The target was uracil phosphoribosyltransferase from Mycoplasmopsis agalactiae, an enzyme of pyrimidine salvage.

Target sequence: MLKVLDHPLIKIKLTNMRNRESGHSVFRQNLNEIGSLMVYEILRDYQTKRKEIITSINKKYLGYEFDKDVVFVPILRAGLGMIDGLLKLIPEAKVGHIGMSRDETTFKPTEYFYKIPEVPKDSYIFVVDPMLATGNSAVDAITRLRKDGFNNISLVCLVGVKEGVDNVEKHFGHDINIYLAALDECLNKDKYIEPGLGDAGDRIFGTK

Starting design, a 75-residue minibinder: GDDDDEDDAELERLYRDLSRLLDRYEAFLKGDDDDDDDDYDEDGVDFSGVTSEDYLRRLDELLDRLDAVLARKHR

Predicted complex (target, then binder):
């Protein structure tokens, strides 16, 4: 199911990222802050376990702690930039990595890199990528994880468009939650999201 | 408090190294060298004979270092 986070603070910070006058440092700072805000929402239904503690006034209290593992799986390369902000609120989370490519001749998807920590297959897996454009990379990554037996997978992106959302839902139905900070209008002729962020990889890594 | 500045600087360097490595790997897969690495020094000859594996081993190393920096930063 698609969940657009629609929070004023996220909208403000995303505006700073969209602004072409924002430098690399401003872009990354707002990316990290949005990542932390997204963690707050994507774990809304996370099932905690109870933990007894003693408060600073020496009272017993039955609190909460993490139960099942949380795993962030960025899609290389641009997804790497999201991890810093996501881990700020959940340093306990584990991180995997997926690199997917398509052979220019055969058009078959090929993973060139796949490394997932050893966790139970019902762990909370969040595939992350700043952009959900055509959705092809997300579909390939989720398919690979499902082939490995993982059964609790969600997709987390900053900006997406209907084409990418439809592609993921076409392949997985409503079994995959899709979290977006914003749903943008469309893809242009070059497959960039409009109004978008530009090339997120370049802006994240300061390349060009 | 400037301890975070050192971690942030290392993180920035790792992002650049990863981006450059992945650019070189993509060029290698296409048979094209667009990196400003002016050496194919030894003429693009594969020194080990397993060049894709060399790129992916280096990728694994850089990702391990990245994970370690992020774990330390958020400790």

The site on the target combined helix residues such as Arg28, Arg77, Leu80, Asp84 and Leu87 with the strand residues His97, Tyr112, Phe113 and Lys115 and nearby loops. The binder laid two helices across it. All structures and effects on binding described here came from computation rather than experiment.

## Round 1: L22A

Leu22, in the binder's first helix, rested against target Arg77 and Tyr112. Introducing L22A was predicted to weaken binding, and the change was dropped. No reliable pose emerged, but alanine was probably too short to reach those neighbours.

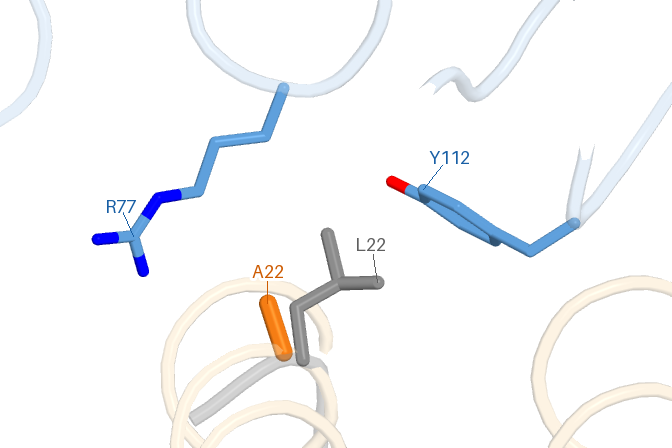
L22A beside target Arg77 and Tyr112, with the old side chain gray, the new one orange and target residues blue. Dashes in these pictures mark polar contacts in a single prediction; only those that persist from model to model count as bonds in the text.

## Round 2: L63F

Leu63, in the binder's second helix, sat among target Leu76, Leu80, His97 and Phe113. L63F seemed to leave predicted affinity lower, so leucine stayed. The variant could not be placed with confidence; a rigid ring may have crowded this largely hydrophobic spot.

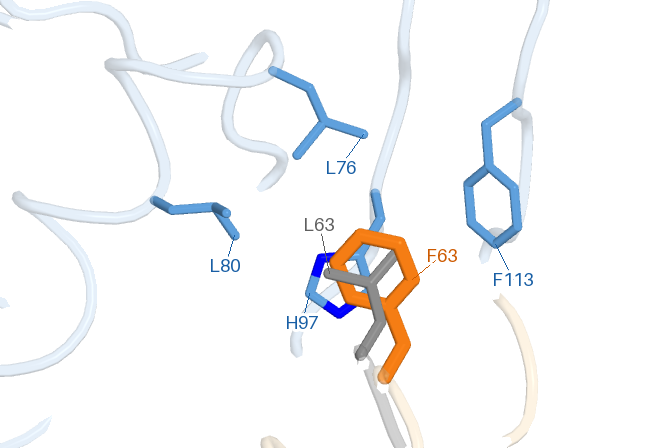
L63F among target Leu76, Leu80, His97 and Phe113.

## Round 3: E12L

Glu12, in the binder's first helix, hydrogen-bonded to target His24 and formed a salt bridge with target Arg28. For modelled binding, E12L was beneficial, and it entered the working design.

Leu12 packed against target Arg28, which binder Tyr15 no longer touched. Binder Leu66 also met target Leu80, although binder Lys73 came near the like-charged Arg28. Covering the arginine's hydrocarbon stem was perhaps worth more than pairing with its charge.

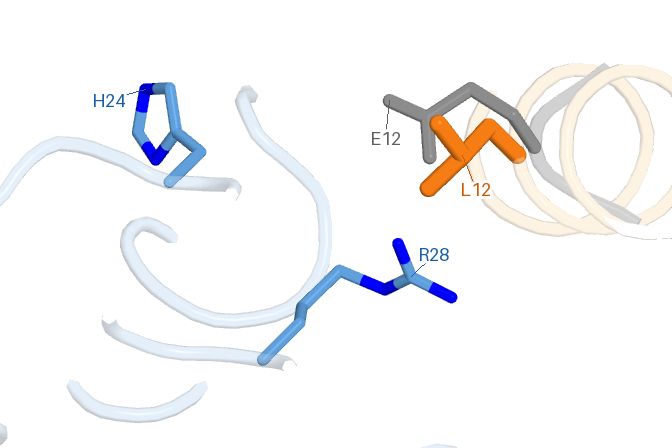
E12L beside target His24 and Arg28.

## Round 4: K73R

Lys73, near the end of the binder's second helix, formed a salt bridge with target Asp84 and lay close to target Arg28. The K73R variant was expected to bind on par with the working design and was not kept. Arginine preserved the bridge and packing on Asp84, suggesting that either positive residue served.

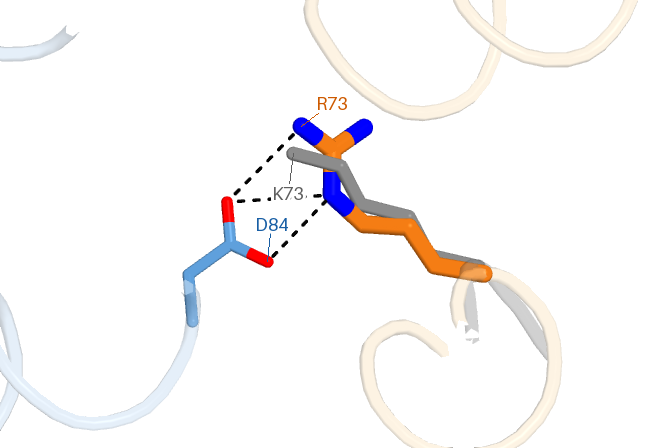
K73R beside target Asp84.

## Round 5: D8Y and Y15V

In the binder's first helix, Asp8 paired with target Arg28 near the like-charged target Asp84. Binder Tyr15 lay against target Leu80 and Phe205 and hydrogen-bonded to the Leu80 backbone. With D8Y and Y15V in place, computed binding fell, and both were discarded.

The pose was uncertain. Losing the ring at 15 or the salt bridge at 8 could have been responsible, but neither change was tried alone.

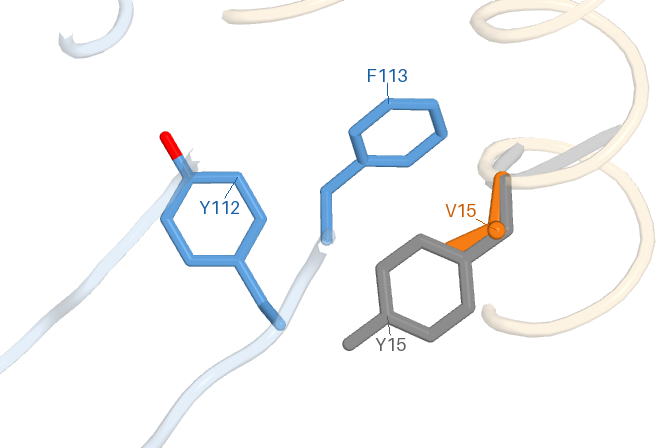
Y15V with target Tyr112 and Phe113, the old binder overlaid on the new pose.

## Round 6: D67M

Asp67, in the binder's second helix, hydrogen-bonded to target His97. Introducing D67M was predicted to improve binding greatly, and it joined E12L in the working design.

Met67 packed against target Val95 and His97. Elsewhere, binder Leu18 reached target Leu80, while binder Leu11 eased away from target Asp84. The flexible, nonpolar methionine probably covered this patch without the cost of burying a charge.

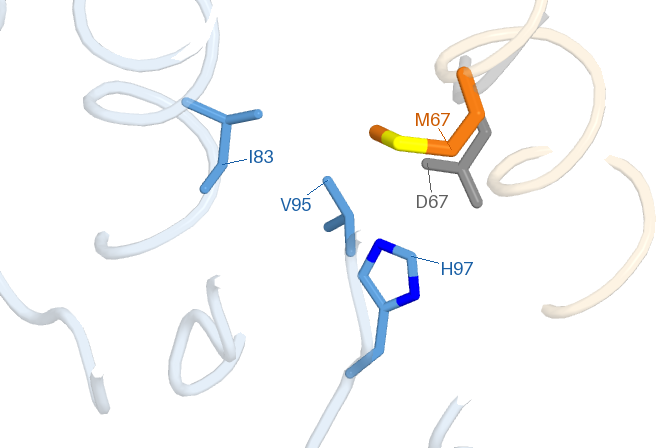
D67M beside target Ile83, Val95 and His97.

## Round 7: H74N

His74, at the tip of the binder's second helix, hydrogen-bonded to the backbone and side chain of target Asp84 and leaned on target Leu87 and Lys88. H74N appeared to leave predicted affinity far lower and was rejected. No dependable pose was found. Asparagine can form hydrogen bonds but may have lacked the ring's reach and packing surface.

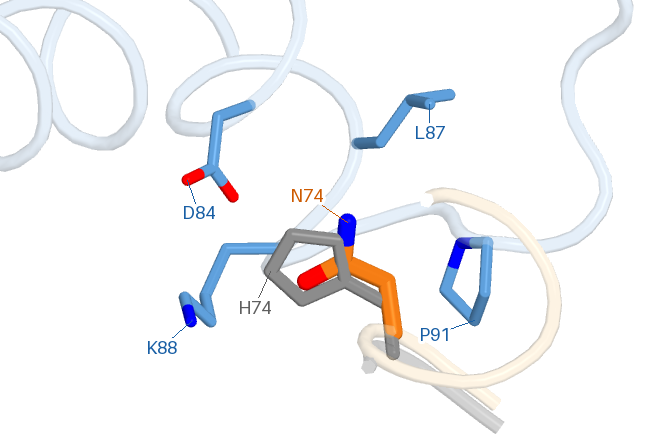
H74N near target Asp84, Leu87, Lys88 and Pro91.

## Round 8: H74R

H74R replaced the same binder histidine, which touched target Asp84, Leu87 and Lys88. For computed binding, the change was strongly detrimental, and His74 remained. The pose was again unresolved. Since both a smaller polar residue and a longer positive one fared badly, histidine's particular shape probably mattered.

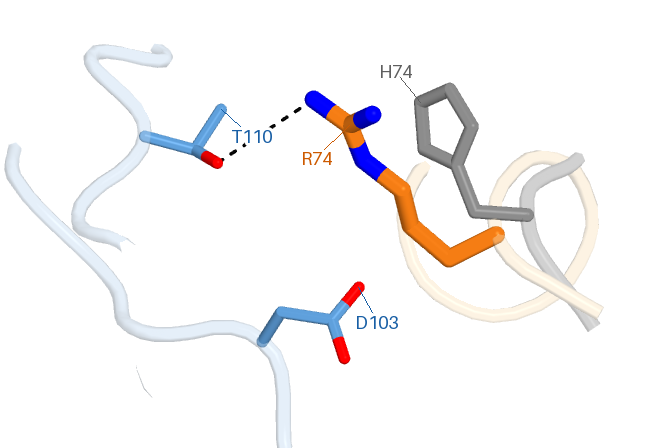
H74R with target Asp103 and Thr110, the old binder overlaid on the new pose.

## Round 9: L66I and L70F

In the binder's second helix, Leu66 only grazed target Leu80, while Leu70 lay on target Ile83, Asp84 and Leu87. The variant with L66I and L70F was expected to bind slightly more strongly, and both changes were carried forward.

Ile66 settled against target Leu80, and Phe70 kept leucine's partners. Binder Leu59 gained target Leu76, while binder Leu18 and Leu63 lost target Leu80. The hydrophobic face may have fitted a little more closely, though neither change could be credited separately.

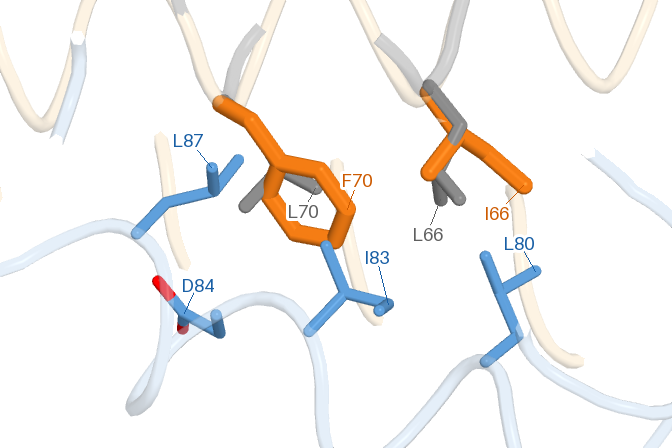
L66I and L70F beside target Leu80, Ile83, Asp84 and Leu87.

## Round 10: L11H

Leu11, in the binder's first helix, made only glancing contact with target Asp84. With L11H in place, modelled binding fell sharply, so leucine was retained. The binder adopted a different pose, with His11 against target Tyr112 and hydrogen-bonded to its backbone. Leucine's slight contact did not explain the loss; it may have supported the binder's own helix packing.

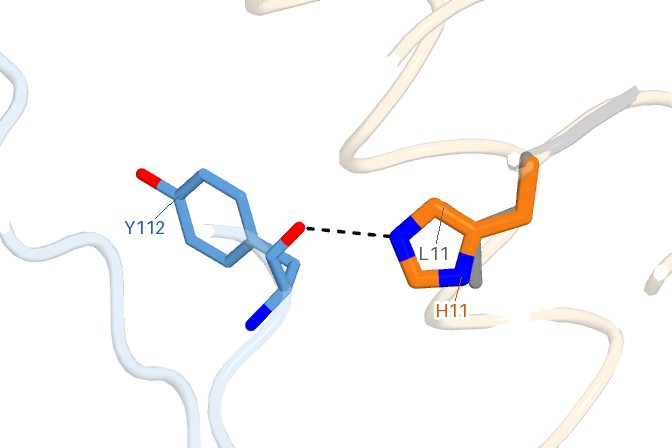
L11H with target Tyr112, the old binder overlaid on the new pose.

## Round 11: L12Q

Binder Leu12 rested on target Arg28. Introducing L12Q was predicted to weaken binding, and it was set aside. Gln12 still touched Arg28, and binder Lys30 gained contact with target Glu104. A polar amide was presumably a poorer cover for the arginine's stem.

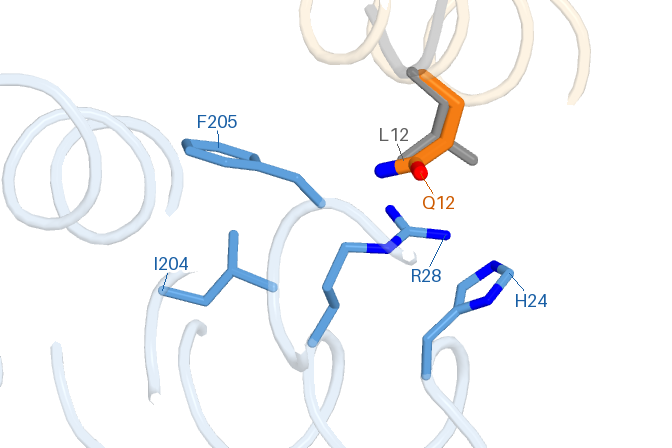
L12Q near target His24, Arg28, Ile204 and Phe205.

## Round 12: D23E

Asp23, in the binder's first helix, formed a salt bridge with target Arg77. D23E seemed to leave predicted affinity where it was, and aspartate stayed. Glu23 found no lasting partner, while binder Ser19 traded a backbone hydrogen bond to Arg77 for packing, and binder Glu26 met target Ser101. The bridge was either dispensable or offset by these shifts.

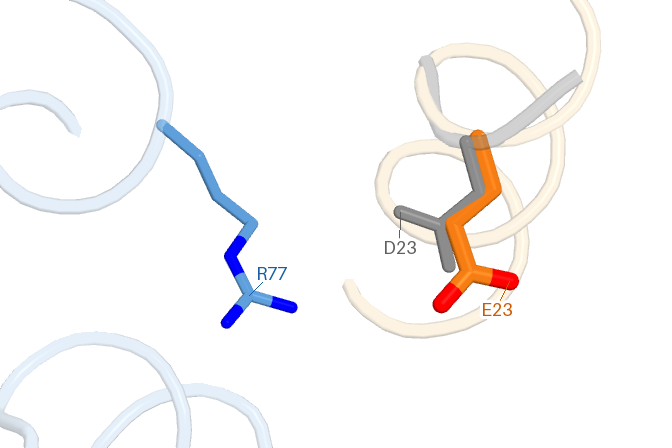
D23E beside target Arg77.

## Round 13: L12E

L12E returned binder Leu12, which lay against target Arg28, to the starting glutamate. For modelled binding, this was detrimental, and Leu12 was kept. Glu12 regained its hydrogen bond to target His24 and its salt bridge with Arg28. Taken with the glutamine result, this suggested a preference for a nonpolar side chain, beyond simply an uncharged one.

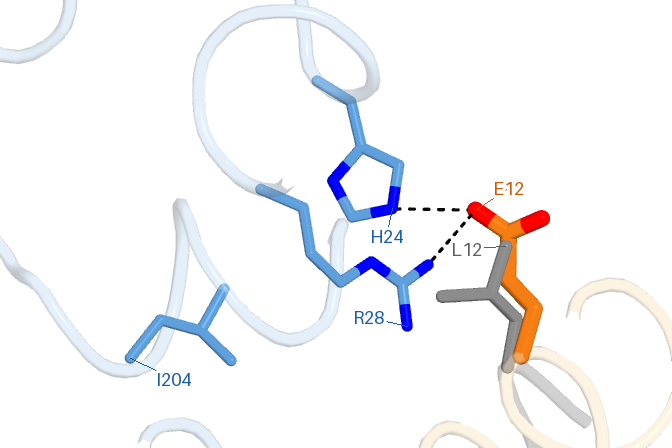
L12E near target His24, Arg28 and Ile204.

## Round 14: D35E

Asp35, in a binder loop, had no persistent contact with the target. The D35E variant was expected to match the working design in binding and was not adopted. Glu35 also stayed free of the target, which probably explained the result, although binder Asp8 gained a salt bridge with target Arg28.

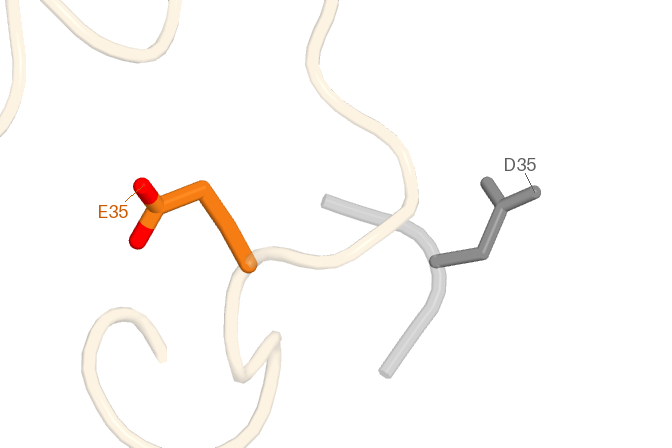
D35E, the old binder overlaid on the new pose, with no target residue near enough to draw.

## Round 15: D23H and M67H

Binder Asp23 paired with target Arg77, and binder Met67 covered target Val95 and His97. With D23H and M67H in place, computed binding fell, and neither was kept.

His23 had no stable contact, and binder Leu22 lost target Arg77 and Tyr112. His67 kept methionine's partners and added a hydrogen bond to His97. Greater polarity at 67 or loosening around 23 could each have contributed.

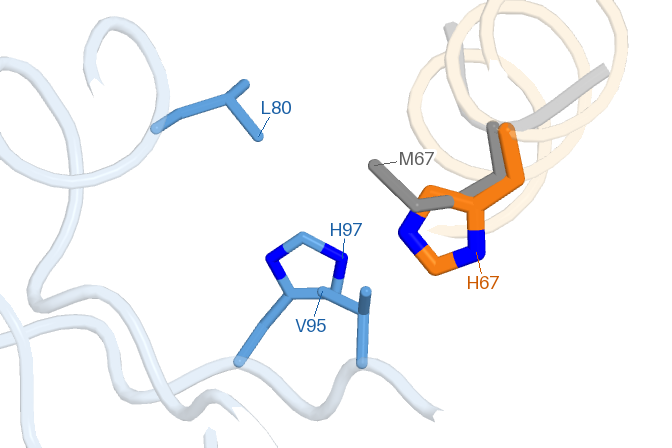
M67H beside target Leu80, Val95 and His97.

## Round 16: M67D and F70L

M67D and F70L restored starting residues where binder Met67 touched target Val95 and His97, and binder Phe70 touched target Ile83, Asp84 and Leu87. The pair appeared to leave predicted affinity lower and was discarded.

Asp67 hydrogen-bonded to His97 but missed Val95, and Leu70 fell short of Leu87. Reduced hydrophobic cover was the likely cause, consistent with round 6, though each change's share was unknown.

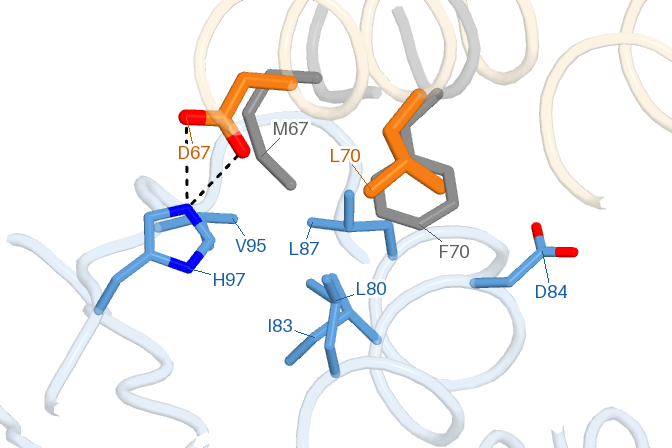
M67D and F70L with target Leu80, Ile83, Asp84, Leu87, Val95 and His97.

## The resulting design

The best design carried E12L, L66I, D67M and L70F. It was predicted to bind far better than the start, with moderate confidence in its modelled interface.

Final sequence: GDDDDEDDAELLRLYRDLSRLLDRYEAFLKGDDDDDDDDYDEDGVDFSGVTSEDYLRRLDELLDRIMAVFARKHR

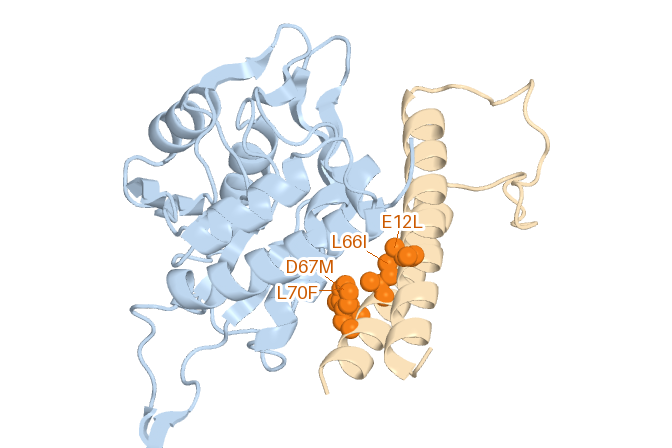
The final complex, with the target pale blue, the binder pale orange and side chains that differ from the start as orange spheres.

The predictions favored a hydrophobic face on the binder's second helix. Methionine at 67, over target Val95 and His97, gave the largest gain, with leucine preferred to phenylalanine at 63 and a small joint benefit from Ile66 and Phe70. Beside target Asp84, they favored histidine at 74 and accepted lysine or arginine at 73.

On the first helix, they favored leucine at 12 against target Arg28, at 22 against target Arg77 and Tyr112, and at 11 despite its slight contact. Evidence for keeping binder Asp8 and Tyr15 came only from a paired change, while positions 23 and 35 tolerated either acidic residue. The predictions argued against replacing His74, enlarging Leu63, shrinking Leu22, or putting polar residues at 11, 12 or 67, even when these offered new hydrogen bonds.